A tryptophan on one of the target's strands, with a tyrosine and phenylalanines nearby, marks this site on the TubC N-terminal docking domain-containing protein from Bacillaceae. The binder is a 64-residue miniprotein. Everything said here about binding comes from computed structures, not from measurement.

Target sequence: MDLTRFLHQLDNHRIDIWVSGDDLLVGMEESIALPDSTRNYIHTNRQQIKRRLLNNTFAQERNWNVANFGEVYWYQYSSSGYVFIERNNDKTVDVYRCRFDKYQKATNIKGLHENIPFAKAYQKAKSFLKWFYSKNPHLKKGKY

Starting binder: EEEIKIKEKRKRPKSLSSSQQRRLRKLLRKIRKGKSEDAAPKFLKLIKIAQKKGEVLELVAIKF

A model of the two together, with the target as the first chain:
Amino acid sequence: MDLTRFLHQLDNHRIDIWVSGDDLLVGMEESIALPDSTRNYIHTNRQQIKRRLLNNTFAQERNWNVANFGEVYWYQYSSSGYVFIERNNDKTVDVYRCRFDKYQKATNIKGLHENIPFAKAYQKAKSFLKWFYSKNPHLKKGKY
Amino acid sequence: EEEIKIKEKRKRPKSLSSSQQRRLRKLLRKIRKGKSEDAAPKFLKLIKIAQKKGEVLELVAIKF
């Protein structure tokens, strides 16, 4: 089963999953029983689950938005400018940027890198953002 | 597996529906291909929904 689909199924059943230190925790309302198939999936895919959850938390701590359980991440760096990190599979993502004009049309689409690990994609995005704000010092920058 | 009874108030973000989540990925792919006229407004609407405040739950946790 695909990891994103698994995380979505947990969410549909009001089951939370997160990392605390080295521990992988699954939380549910007291009346909910965790099925044996779900327990087995977690044991089998422990490292992939932890990696996805840690990447999602890493992004959120830096004010990136996380959609679809880590299939898409984005950071809005200006009124119209966005950087995206889009997942290909458990191991690789693409990073790119674009703008949406006043008519909500996407323009200035620019690939930064393809098929790289999440950590490298974030560093590529960070390098672009540093460059952008160095060229636009009057703009208010947030944490990234 | 270790069962730990922890009553935690966990903020659970309000998620998009299954169909909305599938559309989010498809809309973004159209934008990347430059086929953005219809896709960009729909995408921007969806990402604003995904940022809404979620509910707080009291949970019992299992440590794996």

The binder's two helices face the aromatic patch around the target's Trp74, while its last strand pairs with the target's backbone from Leu24 to Met28. Substitutions always refer to the binder, and the starting design is the first running best.

## Positions 29 and 59

What happens on changing arginine 29 to tyrosine and leucine 59 to lysine? The candidate ranks lower. Lys59 forms a salt bridge with the target's Asp16 but loses leucine's packing against Asp16 and Gly27, while Tyr29 finds no lasting partner. The new charge pair may not repay the lost packing.

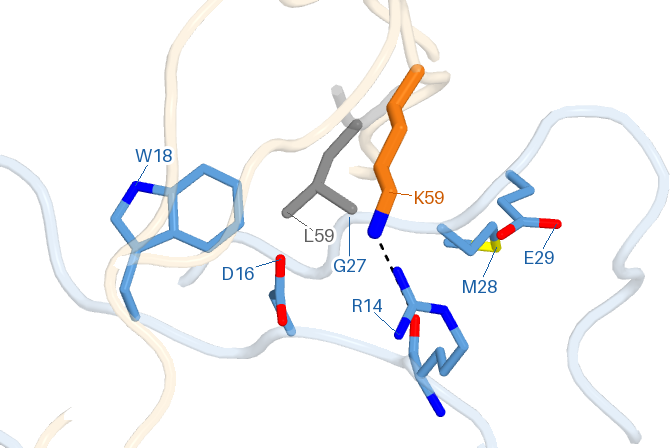
Leucine 59 to lysine near the target's Asp16, Gly27 and Met28, with the old side chain gray, the new one orange and target residues blue. Only one of the repeated predictions is pictured each time, with dashes for its possible hydrogen bonds; the discussion ignores those that don't recur across predictions.

## Positions 12 and 43

What about arginine 12 to asparagine with phenylalanine 43 to tyrosine? Predicted affinity falls sharply, and the model cannot place the binder with confidence. Arg12 pairs with the target's Asp11 in the running best, and Phe43 rests against its Phe84 and Phe100. Losing the charge or adding a hydroxyl to a hydrophobic contact could each be responsible.

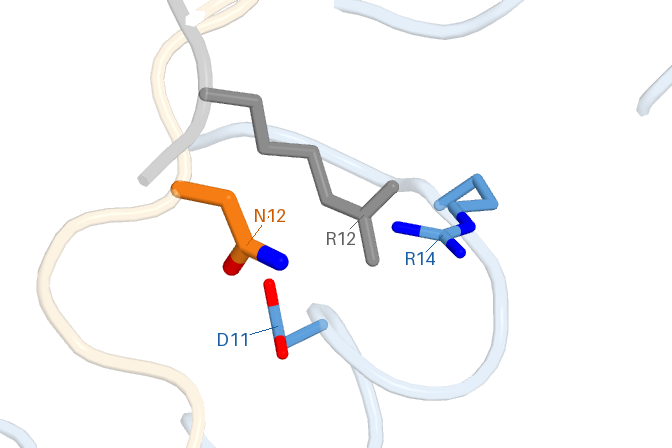
Arginine 12 to asparagine, with the target's Asp11 and Arg14.

## Positions 59 and 64

How do leucine 59 to alanine and phenylalanine 64 to tryptophan fare? The modelled interaction gets weaker. Ala59 no longer reaches the target's Asp16. Trp64 keeps its backbone bonds but exchanges contact with the target's His43 for Leu24, so either a trimmed side chain or a bulkier ring could be the cost.

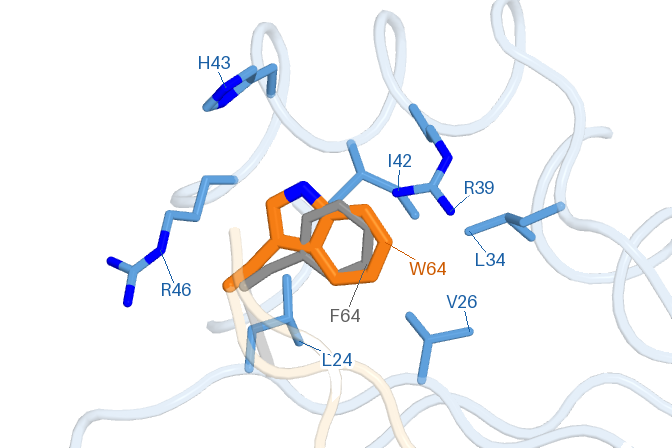
Phenylalanine 64 to tryptophan, among the target's Leu24, Val26, Ile42 and His43.

## Positions 36 and 58

Does changing serine 36 to asparagine and glutamate 58 to alanine matter? The ranking hardly moves, and the running best stays. Asparagine preserves serine's hydrogen bond to the backbone of the target's Ala106, and position 58 only grazes the target with either side chain.

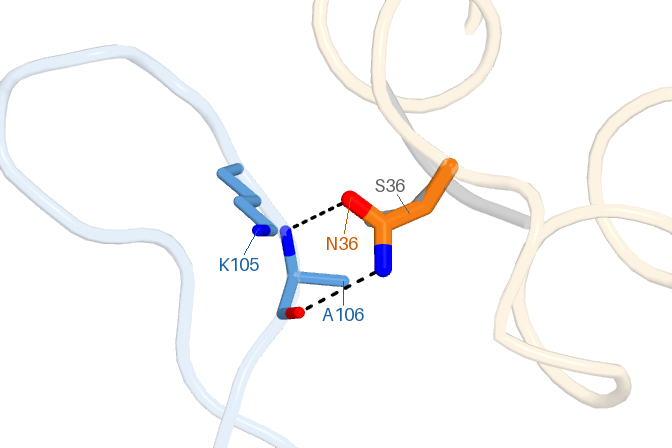
Serine 36 to asparagine, beside the target's Lys105 and Ala106.

## Positions 24 and 47

What follows from leucine 24 to phenylalanine and isoleucine 47 to leucine? This candidate is predicted to bind more tightly and becomes the running best. Leu24 of the binder only brushes the target's Ala67, whereas the ring lies against both Ala67 and Val72. Leu47 keeps the target's Trp74 and also reaches Tyr82. Both plausibly fill hydrophobic space better, though their shares cannot be separated.

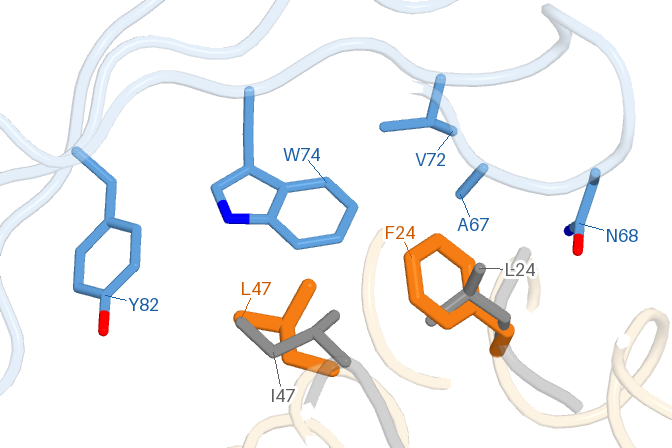
Leucine 24 to phenylalanine and isoleucine 47 to leucine, with the target's Ala67, Val72, Trp74 and Tyr82.

## Positions 12 and 63

Where does arginine 12 to asparagine lead when paired with lysine 63 to leucine? The candidate ranks lower, and the binder shifts on the target. Asn12 hydrogen-bonds to the target's Asp16 instead of pairing with Asp11, and Leu63 loses lysine's salt bridge to Asp23. These aspartates may prefer positive partners.

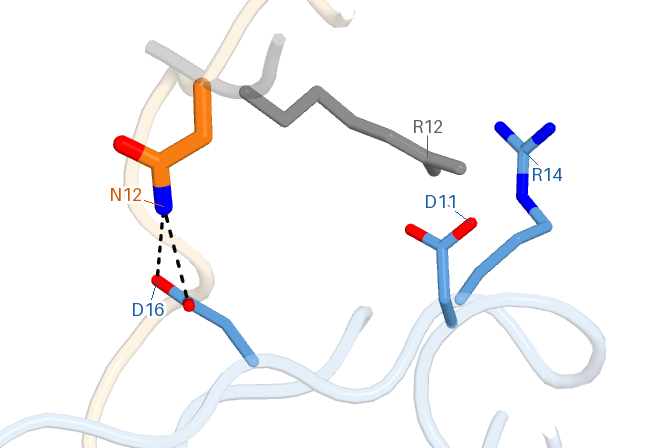
Arginine 12 to asparagine, near the target's Asp11, Arg14 and Asp16.

## Positions 24 and 55

And phenylalanine 24 to isoleucine with glutamate 55 to glutamine? The model makes binding much less likely. Ile24 retains the target's Val72 but not Ala67, and neutral Gln55 gives up the salt bridge to the target's Arg14. Packing and charge pairing are lost together, so neither can take sole blame.

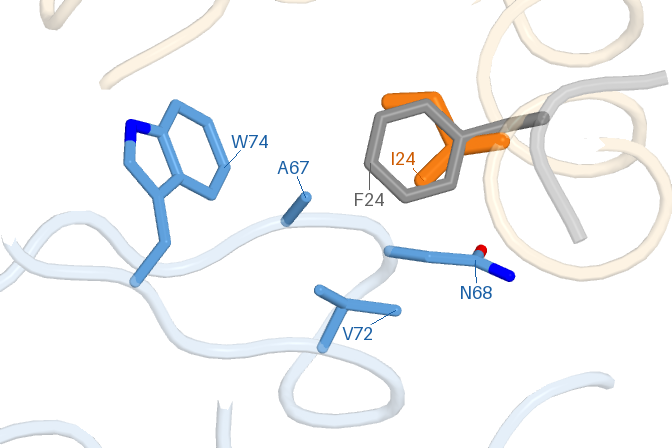
Phenylalanine 24 to isoleucine, facing the target's Ala67 and Val72.

## Positions 25 and 44

What comes of arginine 25 to serine and leucine 44 to valine? Predicted affinity falls. Ser25 replaces a salt bridge to the target's Glu71 with a hydrogen bond to Asn68, perhaps a poor exchange. Val44 still meets the target's Phe100 and Gln104, though with less hydrophobic surface to offer.

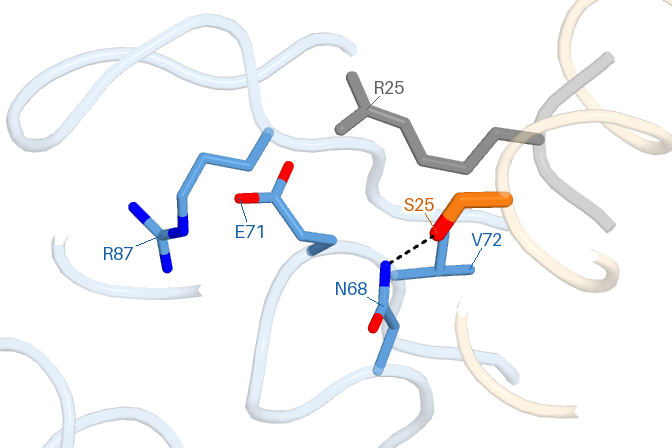
Arginine 25 to serine, near the target's Asn68 and Glu71.

## Positions 50 to 52 and 64

What if alanine 50 goes to glycine, glutamine 51 to lysine, lysine 52 to glutamine and phenylalanine 64 to leucine? The modelled interaction gets stronger, and all four carry forward. Lys51 lies along the target's Asn65 as well as Trp74, while Gly50 and Gln52 make no sustained contact. Leu64 keeps its backbone bonds and the target's Val26 and Ile42, but leaves Leu34, Arg39 and His43. The contacts do not clearly explain the gain.

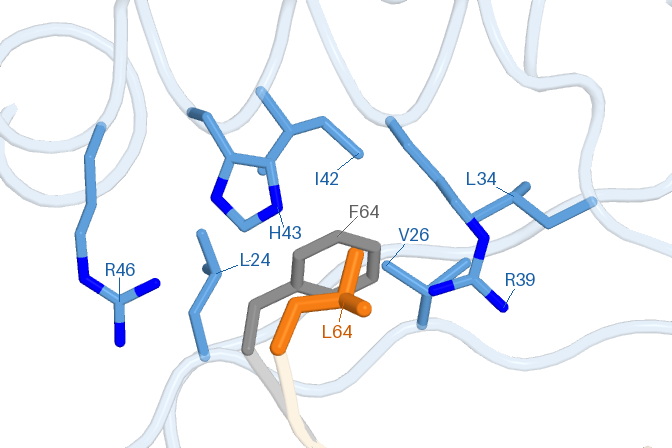
Phenylalanine 64 to leucine, with the target's Val26, Leu34, Ile42 and His43.

## Positions 47 and 59

How does the model treat leucine 47 to isoleucine with leucine 59 to arginine? It predicts far weaker binding. Ile47 holds the target's Trp74 but loses Tyr82 and Phe84. Arg59 pairs with the target's Asp16, yet sits near the like charge of Arg14, and the binder's Arg10 loses its own bridge to Asp16. The arginines may be competing.

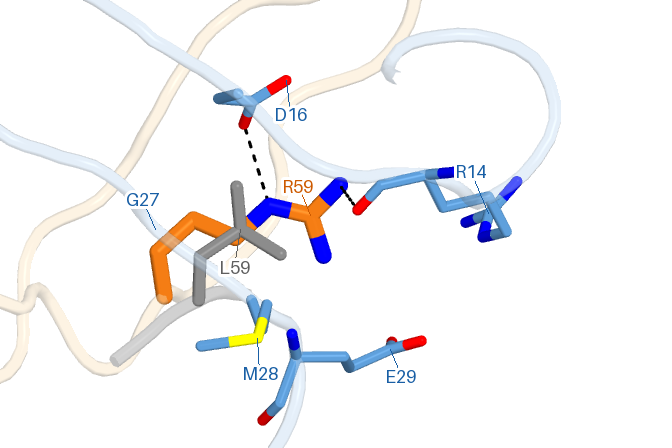
Leucine 59 to arginine, near the target's Arg14 and Asp16.

## Positions 58 and 59

What do glutamate 58 to lysine and leucine 59 to asparagine bring? The candidate ranks lower. Lys58 takes over leucine's contacts with the target's Gly27 and Met28, while Asn59 bonds backbone to backbone with Met28 and touches Glu30. This suggests that the strand slips by a residue, putting a charged side chain where a hydrophobic one had been.

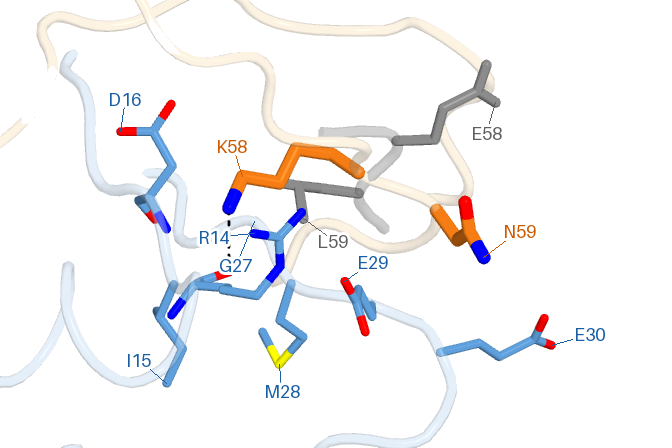
Glutamate 58 to lysine and leucine 59 to asparagine, along the target's Gly27, Met28 and Glu30.

## Positions 5 and 13

What is the effect of lysine 5 to arginine and proline 13 to valine? Predicted affinity rises, making this the running best. Neither position holds the target steadily before or after, although the binder's Arg12 regains packing against the target's Asp11. Valine suits a strand better than proline, which might help, but direct contacts do not account for the result.

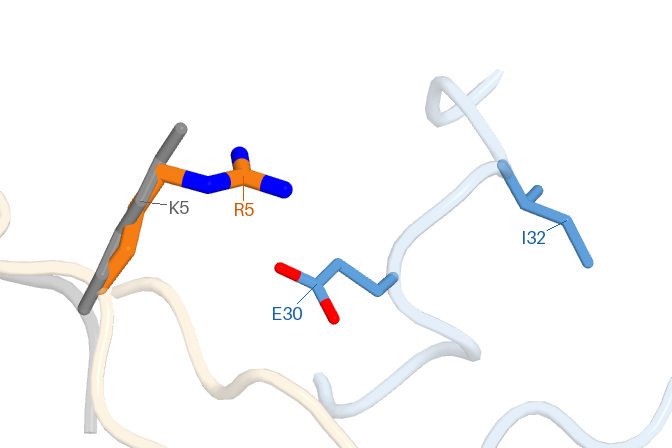
Lysine 5 to arginine, with the target's Glu30 and Ile32.

## Positions 10 and 21

How about arginine 10 to histidine and glutamine 21 to asparagine? The modelled interaction gets much weaker. His10 still lies against the target's Asp16 and Trp18 but, being mostly neutral, forms no salt bridge. The binder's Arg12 leaves the target's Asp11 for Asp16 and Glu29. Asn21 keeps glutamine's contacts with the target's His8 and Asn68, so the visible disruption is around the arginines.

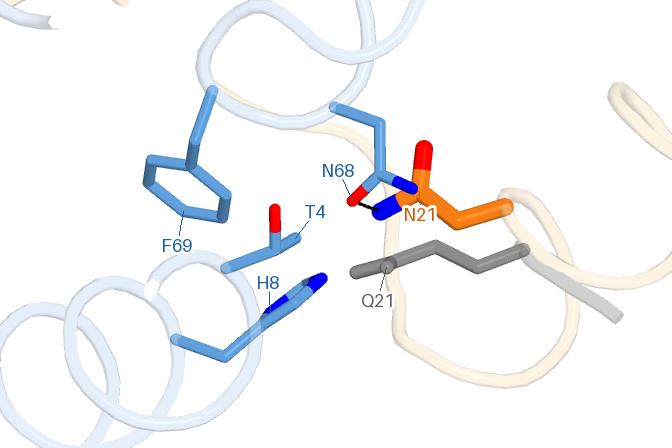
Glutamine 21 to asparagine, near the target's His8 and Asn68.

## Positions 21 and 32

What if glutamine 21 to asparagine comes with arginine 32 to lysine instead? This candidate ranks far lower. Lys32 bridges to the target's Glu86 and Asp94 but loses Glu114. Asn21 adds a hydrogen bond to the target's Asn68, yet the binder's Leu47 slips off Tyr82 and Phe84. The shorter amide may pull the helices out of place.

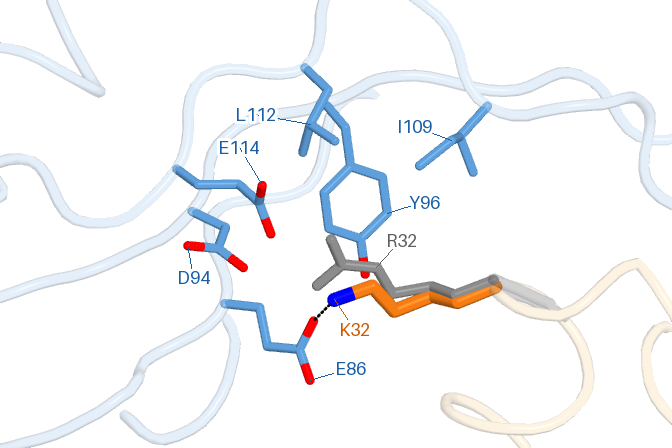
Arginine 32 to lysine, among the target's Glu86, Asp94, Tyr96 and Glu114.

## Positions 18, 24, 28 and 47

What results from serine 18 to isoleucine, phenylalanine 24 to tyrosine, leucine 28 to isoleucine and leucine 47 to phenylalanine? By the model, binding is much less likely. Ile18 still only skims the target, Tyr24 keeps the ring's contacts, and Ile28 gains the target's Val72 and Phe84. Phe47, however, trades the target's Tyr82 and Phe84 for Asn65, and the binder's Phe43 leaves Phe100. The larger ring may unseat the second helix.

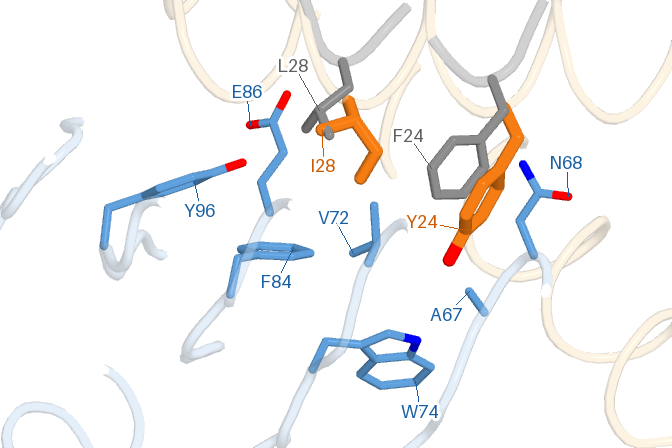
Phenylalanine 24 to tyrosine and leucine 28 to isoleucine, with the target's Ala67, Val72, Phe84 and Glu86.

## Positions 10, 41, 43 and 48

Where do arginine 10 to histidine, proline 41 to lysine, phenylalanine 43 to leucine and lysine 48 to glutamate leave the design? Predicted affinity falls steeply. His10 again lacks the bridge to the target's Asp16, and the binder's Arg12 again leaves Asp11. Lys41 keeps the target's Gln104, but Leu43 loses Phe84 and Glu48 loses Tyr82. Any of these losses could contribute.

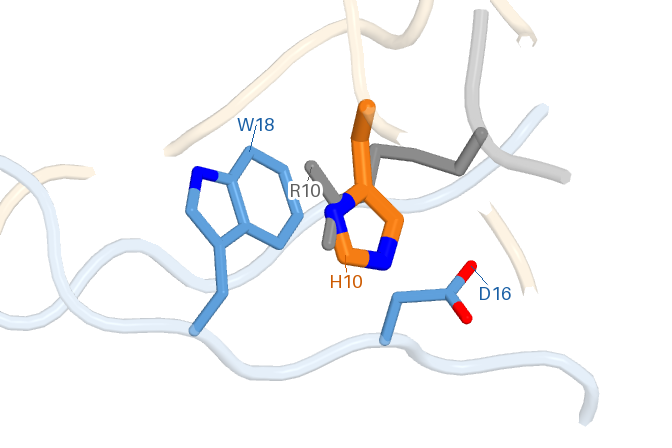
Arginine 10 to histidine, against the target's Asp16 and Trp18.

## Positions 22 and 32

What happens with arginine 22 to isoleucine and arginine 32 to lysine? The candidate ranks about level, and the running best stays. Position 22 has no stable contact either way. Lys32 retains the target's Glu86 and Tyr96 while dropping Asp94 and Glu114. Lysine therefore seems tolerable, which casts suspicion on Asn21 in the earlier pairing, unless Ile22 compensates here.

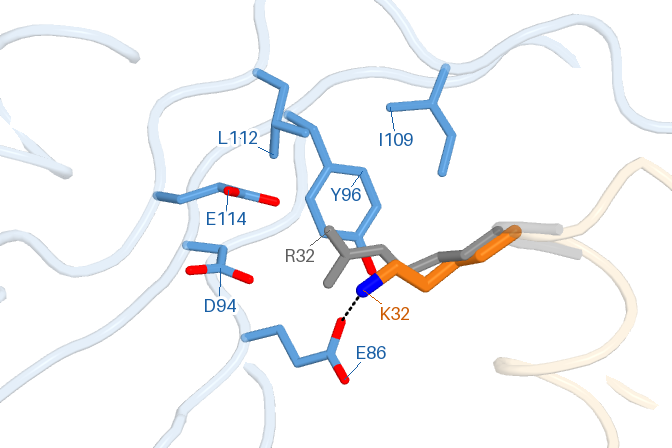
Arginine 32 to lysine, with the target's Glu86, Asp94, Tyr96 and Glu114.

## What the target asks for

The best design overall carries Arg5, Val13, Phe24, Leu47, Gly50, Lys51, Gln52 and Leu64. It ranks far higher than the start, with a confidently predicted interface.

Final binder: EEEIRIKEKRKRVKSLSSSQQRRFRKLLRKIRKGKSEDAAPKFLKLLKIGKQKGEVLELVAIKL

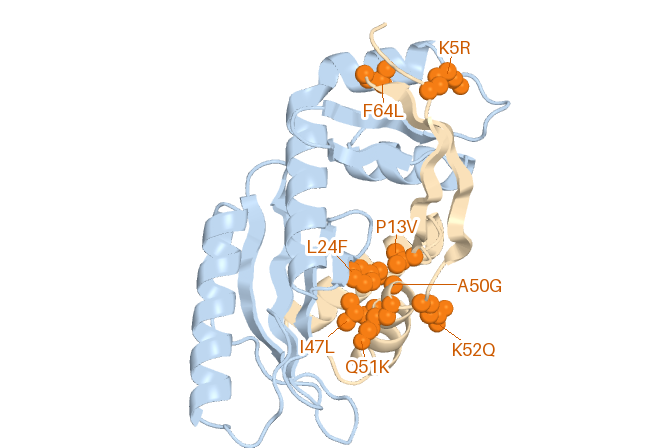
The final complex, with the target pale blue, the binder pale orange and side chains that differ from the start as orange spheres.

Since substitutions always come in groups, preferences at single positions are inferences. On the helices, the predictions favor fitted hydrophobic side chains: Phe24 against the target's Ala67 and Val72, Phe43 against its Phe84 and Phe100, and Leu47 across its Trp74, Tyr82 and Phe84. Along the last strand they favor intact backbone pairing, with leucine at 59 and leucine rather than a large ring at 64.

Around these, the predictions favor complementary charges: the binder's Arg10, Arg12, Glu55 and Lys63 opposite the target's Asp16, Asp11, Arg14 and Asp23, respectively, and arginine or lysine at 32 facing the target's Glu86. They argue against neutralizing those pairs, shortening Gln21, putting isoleucine or phenylalanine at 47, or placing a polar or very small side chain at 59, even when it offers a new salt bridge.